# Recognition of a Staphylococcal DUF1722 Protein by an Antibody Fv

The target, a DUF1722 domain-containing protein from Staphylococcus: MSKQYEIEQLWKQHKYEVLWHDQNKYKAIREKLKYSTTIEEIETLINEAINTTPSKGSIVNAYDHMWGYFKRKCSSSEKNLHNYLKEAFKKEEIDETYLLQFLKSMANYYDISYIKTSTIIQKIN

The starting Fv: VH: QVELVQSGAEVKKPGESLKISCKGSGYTYTRYVDGWVRQAPGKGLEWMGIIFPGASYTRYSPSFQGQVTISADKSISTAYLQWSSLKASDTAMYYCARQGLIRYSDSRVYWGQGTLVTVSS VL: DIALTQPASVSGSPGQSITISCTGTSSDVGGNVFDSWYQQHPGKAPKLMIYEVNKRPSGVSNRFSGSKSGNTASLTISGLQAEDEADYYCSSGPLMPFHKVFGGGTKLTVL

Co-folded model of the target and the binder:
């Protein structure tokens, strides 16, 4: 129970950083969590994922998943900015820092704890 | 070079409307965020709101929501700050501030020279 | 409510180092919105001194440095000079679309 809770908290905090870097590892960890596992095994998989260089596709995918927390709360103006930043990133007109800063700002404004405590958001300065 | 030129000083009476401008040159306007900043005499700086014309995005600070209108004309690289009915408490210096978002641009904020608005009966 | 709180004034003698603080209303909000420091001399538009917490624009002296720990950001001015006497404001970043805020400002006096 305490072990399972610790594993769940670890995954909850890192899942979007894993998805940002490596969608295959994200899926592998989700599959492994269906069965008995250890925190050390999950930490190893997380660290392997985070050491993988993210692709444009993995970044856009993780960004869209995190944006899902705001869809029902955001204004039309905020949705316009979301779409602009995503397209500008795909065209290489901005880097991923602008995506993360926007998500961090959204999470703080709407007080979305799941996104605020995600490691990918906490690492952005 | 990025230059921001604001419209000239204004002397107005309470109840009058006003629209002041901030025109930029030397860059692609749709990649910039414009902010309007108020500074009452002897007081500090206050963000009033921002506009990002390239994204069709406008956001007001809570204390200015409904008090002013921020707009832009992309074709002439110009942002506007507008009151429908001025109050004496609107007496202040108004600055525009512009910051680029393109990948290789500096993160510098460029400031206009300010527009002094005086509202007195 | 998001607010950035600064001391009303600080002072120092030429050649000293001084630090101006900027503290948010809570560690999970204030620290997340802080980005930049501005200098304003009387009658002049503000000038950007620090952005992205600790970066200097070109043309800004390396005597100015920025840092952040928890929900408190700091502007440090080393080798204090008479021309550093001005008002200093901390501010949120350019894409903090919901929390565009300045600190209340700090008057720096050079004795």
């Amino acid at each position: 129970m305490s072990k399972q809770y610790e594993i769940e908290q670890l995954w909850k905090q890192h899942k979007y950083e894993v998805l940002w870097h490596d969608q295959n590892k994200y899926k592998a960890i989700r599959e492994k969590l269906k069965y008995s596992t250890t925190i050390e095994e999950i930490e190893t998989l997380i660290n392997e994922a985070i050491n993988t260089t993210p692709s444009k596709g993995s970044i856009v995918n993780a960004y869209d998943h995190m944006w899902g927390y705001f869809k029902r709360k955001c204004s039309s103006s905020e949705k316009n900015l979301h779409n602009y930043l995503k397209e500008a990133f795909k065209k290489e007109e901005i880097d991923e820092t602008y995506l993360l800063q926007f998500l961090k700002s959204m999470a703080n404004y709407y007080d979305i704890s799941y996104i605020k405590t995600s490691t990918i958001i906490q690492k952005i300065n | 070079q990025v230059e921001l030129v604001q419209s000239g000083a204004e002397v107005k009476k309470p109840g009058e409307s006003l629209k002041i401008s901030c025109k930029g040159s030397g860059y692609t306007y749709t990649r910039y965020v414009d902010g309007w900043v108020r500074q009452a005499p002897g007081k500090g700086l206050e963000w009033m709101g921002i506009i990002f014309p390239g994204a069709s995005y406008t956001r007001y600070s809570p204390s200015f929501q409904g008090q002013v209108t921020i707009s832009a004309d992309k074709s002439i690289s110009t942002a506007y700050l507008q009151w429908s009915s001025l109050k004496a408490s609107d007496t202040a210096m108004y600055y525009c501030a512009r910051q680029g978002l393109i990948r290789y641009s500096d993160s510098r904020v460029y400031w206009g020279q300010g527009t002094l608005v005086t509202v007195s009966s | 409510d998001i607010a950035l709180t600064q001391p009303a004034s600080v002072s120092g003698s030429p050649g000293q180092s001084i630090t101006i603080s900027c503290t948010g209303t809570s560690s999970d909000v204030g620290g997340n919105v802080f980005d930049s420091w501005y200098q304003q001399h009387p009658g002049k538009a503000p000038k950007l001194m620090i952005y992205e917490v600790n970066k200097r624009p070109s043309g800004v002296s390396n005597r100015f440095s920025g840092s952040k720990s928890g929900n408190t950001a700091s502007l440090t001015i080393s080798g204090l000079q008479a021309e550093d006497e001005a008002d200093y404001y901390c501010s949120s970043g350019p894409l903090m679309p919901f929390h565009k805020v300045f600190g209340g400002g700090t008057k720096l006096t050079v004795l």

The site is largely helical. Leu81, Tyr84, Tyr98, Phe102 and Tyr109 offer hydrophobic surface, while a loop carries the acidic Glu92, Glu93 and Asp95. Antibody residues are marked VH or VL and numbered sequentially along each chain; unmarked residues belong to the target. The structures and the effect of every substitution are computer predictions, with nothing measured in the laboratory. The starting Fv serves as the first lead.

## 1. VH Tyr57 and VH Ile102

The first candidate has asparagine in place of VH Tyr57, which rests against Ser77, Glu78 and Leu81, and glycine in place of VH Ile102, which grazes Glu93. Predicted affinity decreases sharply. No reliable bound arrangement emerges, and either substitution could be responsible.

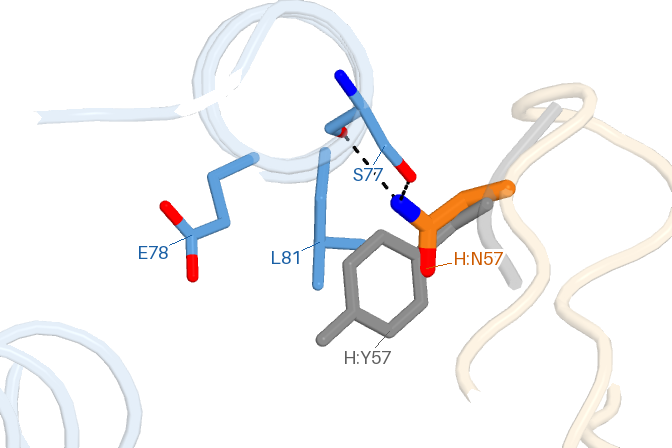
Asparagine (orange) in place of VH Tyr57 (gray), with target Ser77, Glu78 and Leu81 (blue). Dashes in these pictures mark polar contacts in a single prediction; the discussion ignores those that don't recur across predictions.

## 2. VH Tyr57

Asparagine in place of VH Tyr57 now appears alone, at the same CDR-H2 contact. The candidate scores far below the current lead and cannot be placed with confidence. This substitution is therefore enough to cause a large loss, probably because a short amide cannot cover the helix as tyrosine does.

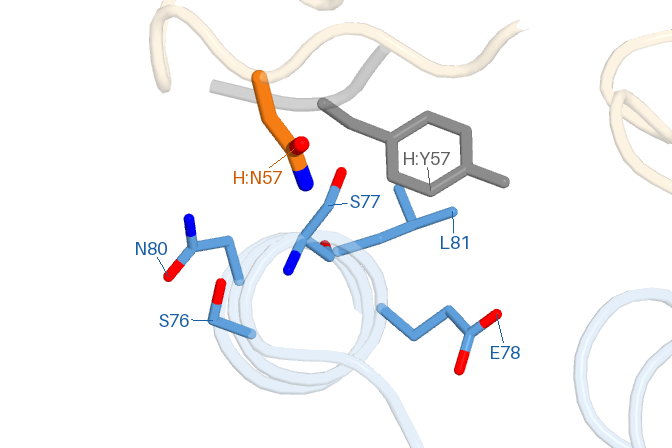
Asparagine in place of VH Tyr57, overlaid on the lead's pose near Ser77, Glu78 and Leu81.

## 3. VH Tyr57 and VH Arg103

Asparagine in place of VH Tyr57 is joined by asparagine in place of VH Arg103, which lightly contacts Glu92, Glu93 and Ile94. The pair is computed to be strongly unfavorable, and its bound geometry is uncertain. Losing the tyrosine suffices to explain this, so little is learned about the arginine.

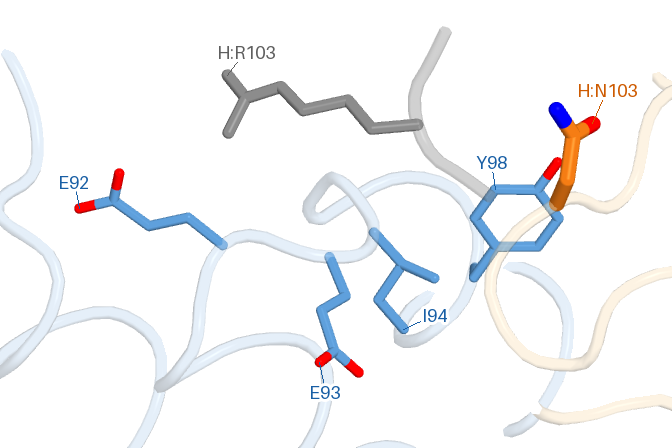
Asparagine in place of VH Arg103, overlaid on the lead's pose near Glu92, Glu93, Ile94 and Tyr98.

## 4. VH Ala55

This candidate puts tyrosine in place of VH Ala55, which lies against Leu81 and Tyr84. A large decrease in predicted affinity follows, with no dependable model of the complex. The alanine likely occupies a space too tight for an aromatic ring.

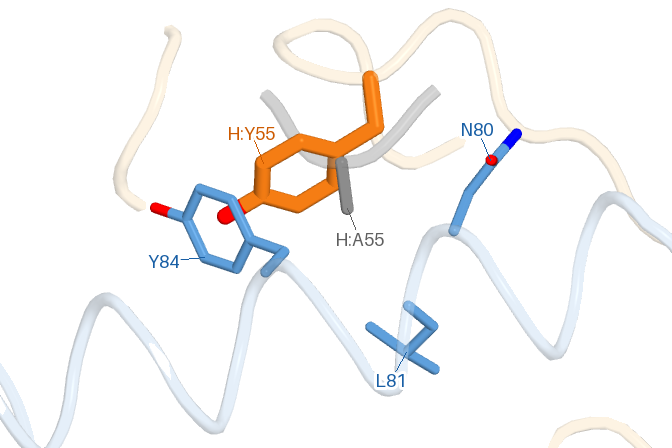
Tyrosine in place of VH Ala55, overlaid on the lead's pose near Asn80, Leu81 and Tyr84.

## 5. VH Tyr57 and VH Leu101

Aspartate stands in place of both VH Tyr57, beside Glu78 and Leu81, and VH Leu101, which leans on Tyr98. The result scores far below the current lead, without a trustworthy pose. Burying carboxylates on hydrophobic surfaces is plausibly costly, and Glu78 may add repulsion, but the two effects cannot be separated.

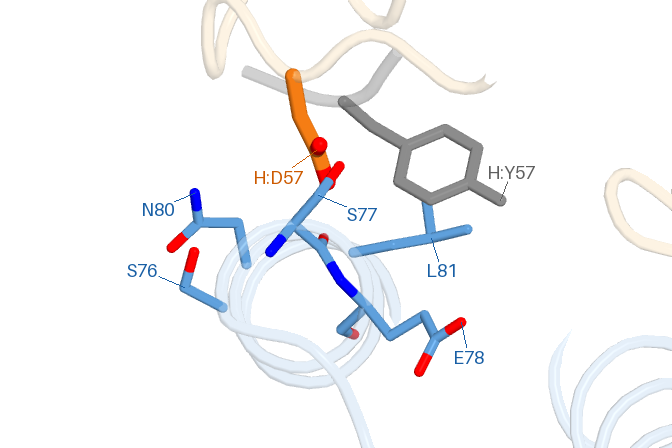
Aspartate in place of VH Tyr57, overlaid on the lead's pose near Ser77, Glu78 and Leu81.

## 6. VL Leu95 and VL Phe98

CDR-L3 receives phenylalanine in place of VL Leu95, which contacts Tyr98, and tryptophan in place of VL Phe98, which contacts Glu78, Ser105, Met106 and Tyr109. Predicted affinity is essentially unchanged, and the current lead stays. The new phenylalanine only brushes Gln101, while the tryptophan settles against Ser105. The original contacts thus appear replaceable, at least by these large hydrophobic residues together.

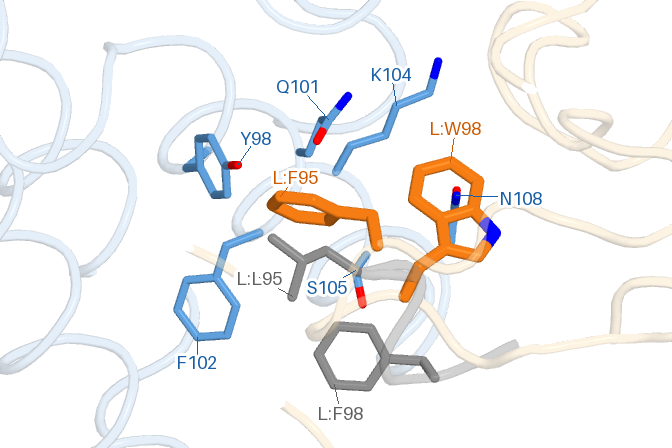
Phenylalanine in place of VL Leu95 and tryptophan in place of VL Phe98, with the earlier Fv overlaid on the new pose near target Tyr98, Gln101 and Ser105.

## 7. VH Arg59

Here isoleucine is in place of VH Arg59, which lies against Tyr109. The substitution is computed to be highly unfavorable and leaves the binding mode unresolved. A short, branched hydrocarbon may lack the reach or charge that this position needs.

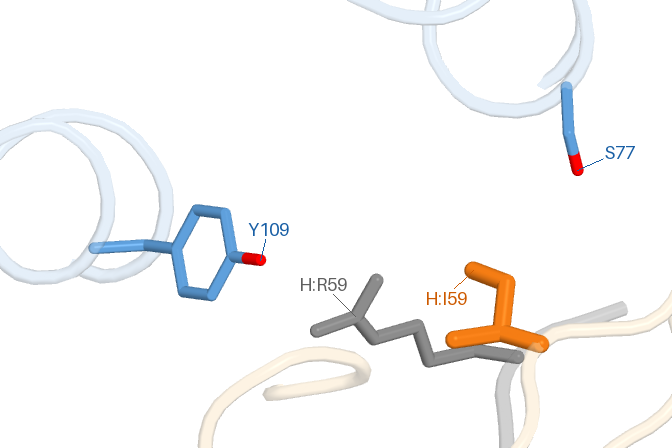
Isoleucine in place of VH Arg59, overlaid on the lead's pose near Ser77 and Tyr109.

## 8. VH Ile102

CDR-H3 takes arginine in place of VH Ile102, whose contact with Glu93 is marginal. Predicted affinity increases, and the candidate becomes the current lead. The Fv shifts on the target, the backbone of VH Arg102 hydrogen-bonds to Tyr98, and VH Arg59 gains a hydrogen bond to Ser105. The benefit may come from this reseating, since the new side chain shows no salt bridge.

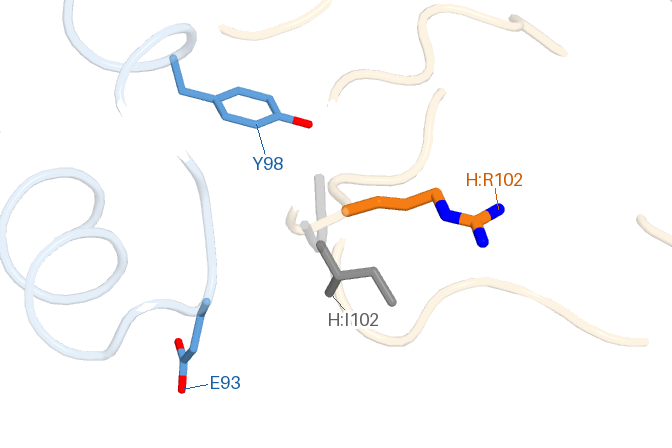
Arginine in place of VH Ile102, with Glu93 and Tyr98.

## 9. VH Tyr57 and VL Met96

Built on the new lead, this candidate has arginine in place of VH Tyr57, still against Ser77, Glu78 and Leu81, and glycine in place of VL Met96, which touches Leu85. It scores far below the current lead, and no credible complex is found. Arginine may fit the tyrosine's site poorly despite nearby Glu78, while glycine removes packing surface; either could contribute.

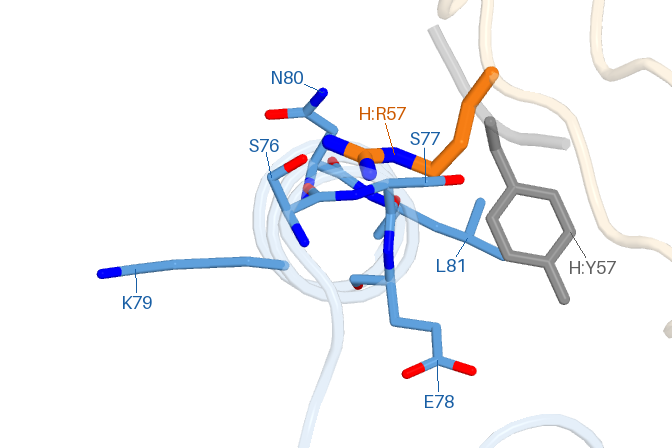
Arginine in place of VH Tyr57, overlaid on the lead's pose near Ser77, Glu78 and Leu81.

## 10. VH Tyr57 and VL Asn32

Lysine in place of VH Tyr57, at the same helical contact, accompanies arginine in place of VL Asn32, which hydrogen-bonds to Asn125. Predicted affinity decreases steeply. The pose is too uncertain to interpret, so lost tyrosine packing and a disturbed CDR-L1 contact both remain possible causes.

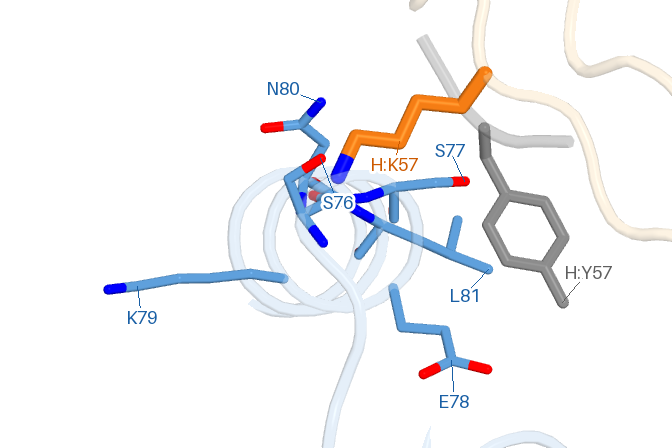
Lysine in place of VH Tyr57, overlaid on the lead's pose near Ser77, Glu78 and Leu81.

## 11. VL Val29 and VL Met96

This candidate carries glutamate in place of VL Val29, which rests on Lys104 and Lys116, and leucine in place of VL Met96, the neighbor of Leu85. It scores above the current lead, and both substitutions are carried forward. VL Leu96 now meets Leu81, whereas VL Glu29 merely skims Gln122. Better hydrophobic fit or a general attraction to the lysines could help, but neither substitution can be credited alone.

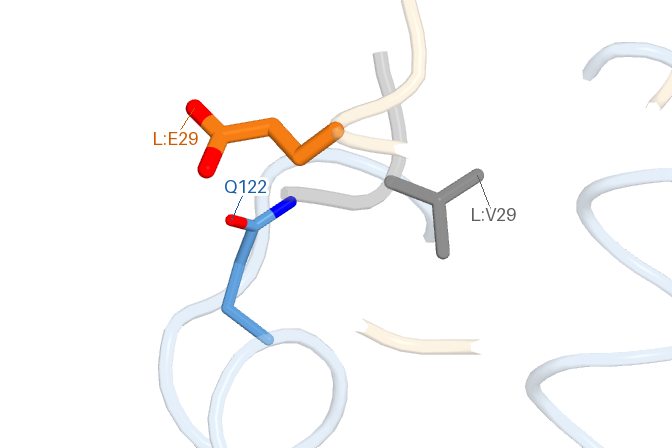
Glutamate in place of VL Val29, with the earlier Fv overlaid on the new pose near Gln122.

## 12. VH Arg108

Lysine is put in place of VH Arg108, a CDR-H3 residue with no persistent target contact. The exchange is computed to be unfavorable and is not kept. Lysine makes no lasting contact either, so the contacts do not explain the loss; an effect on loop shape is possible.

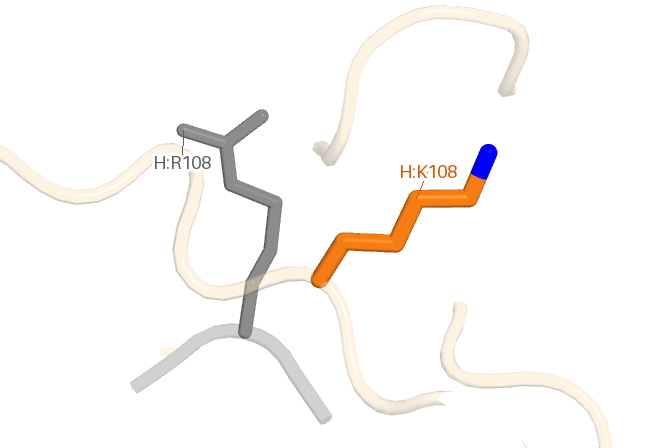
Lysine in place of VH Arg108, with no target residue near enough to draw.

## 13. VH Tyr57 and VH Gln99

Phenylalanine in place of VH Tyr57 removes the hydroxyl from the ring facing Ser77, Glu78 and Leu81. With it comes glutamate in place of VH Gln99, which has no regular target partner. Predicted affinity decreases greatly.

The ring keeps the same neighbors, and VH Glu99 remains without a partner, but packing changes elsewhere. VH Ser56 loses it with Asn80, VH Arg103 with Glu92, and VL Pro97 with Phe102. Meanwhile VH Leu101 reaches Ile94, VL Leu96 reaches Tyr98, and VL Phe98 reaches Phe102. The missing hydroxyl, the new charge or both may be responsible.

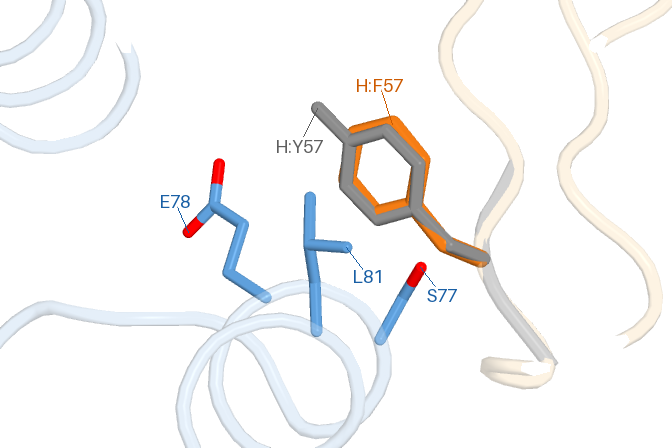
Phenylalanine in place of VH Tyr57, with Ser77, Glu78 and Leu81.

## 14. VH Ser56 and VH Tyr57

Glycine is in place of VH Ser56, which touches Asn80 and hydrogen-bonds to it through the backbone, and asparagine is in place of the adjacent VH Tyr57. This combination scores far below the current lead and yields no convincing pose. The asparagine was damaging alone in candidate 2, so the glycine's effect is unknown.

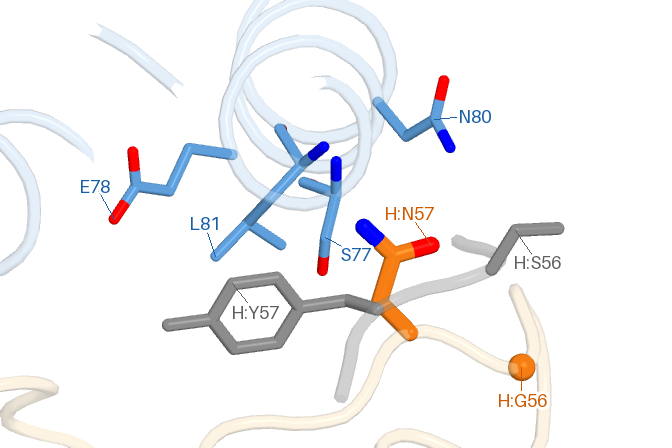
Glycine in place of VH Ser56 and asparagine in place of VH Tyr57, overlaid on the lead's pose near Ser77, Glu78, Asn80 and Leu81.

## 15. VH Tyr57

Methionine in place of VH Tyr57 presents a flexible hydrophobic chain where the ring meets Ser77, Glu78 and Leu81. It is computed to be strongly unfavorable.

Methionine retains Ser77 and Leu81 but loses Glu78. The backbone hydrogen bonds from VH Ser56 to Asn80 and from VH Thr58 to Ser77 disappear, as does the former's packing. New contacts of VH Arg31 with Tyr84 and of VH Arg103 with Glu92 and Glu93 do not compensate. Tyrosine seems to hold the neighboring backbone in register as well as cover the helix.

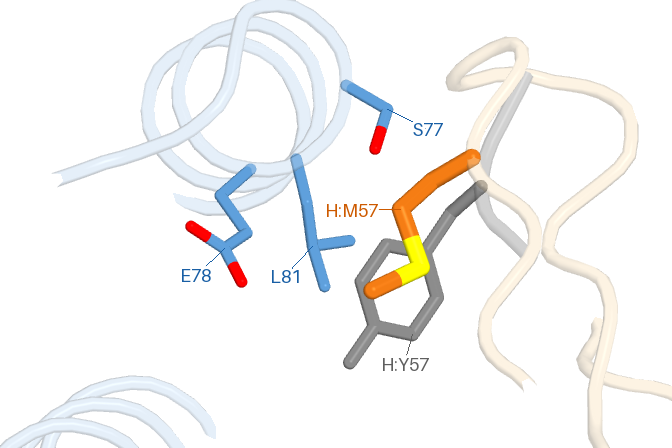
Methionine in place of VH Tyr57, with Ser77, Glu78 and Leu81.

## The resulting design

The best design is candidate 11, which combines VH Arg102, VL Glu29 and VL Leu96. It scores far above the starting Fv, and its interface is predicted with confidence.

Its sequence: VH: QVELVQSGAEVKKPGESLKISCKGSGYTYTRYVDGWVRQAPGKGLEWMGIIFPGASYTRYSPSFQGQVTISADKSISTAYLQWSSLKASDTAMYYCARQGLRRYSDSRVYWGQGTLVTVSS VL: DIALTQPASVSGSPGQSITISCTGTSSDEGGNVFDSWYQQHPGKAPKLMIYEVNKRPSGVSNRFSGSKSGNTASLTISGLQAEDEADYYCSSGPLLPFHKVFGGGTKLTVL

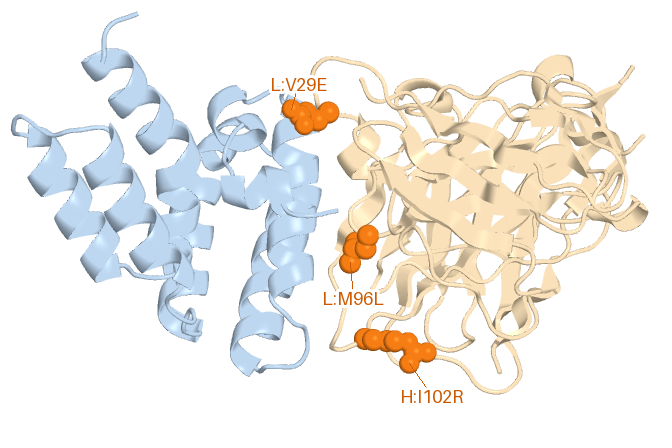
The final complex, with the target pale blue, the Fv pale orange and the side chains that differ from the start as orange spheres.

## What this target wants from a binder

The predictions favor a CDR-H2 fitted closely to the helix from Ser77 to Tyr84. That means tyrosine at VH 57, a small side chain at VH 55, and arginine at VH 59, which forms a salt bridge with Glu78 in the final model. VH Phe52 and the backbones of VH Ser56 and VH Thr58 complete this patch.

In CDR-H3, they favor arginine over isoleucine at VH 102, beside VH Leu101 on Tyr98. VH Arg31 and VH Arg103 engage the acidic loop, although neither is tested alone. VL Glu29 and VL Leu96 are favored as a pair, and VL 95 and VL 98 jointly tolerate larger aromatic residues.

The predictions argue against a bulky ring at VH 55, isoleucine at VH 59 and even the conservative lysine at VH 108. Above all, they favor keeping VH Tyr57: asparagine and methionine each greatly decrease predicted affinity, and so does every combination tried that replaces it.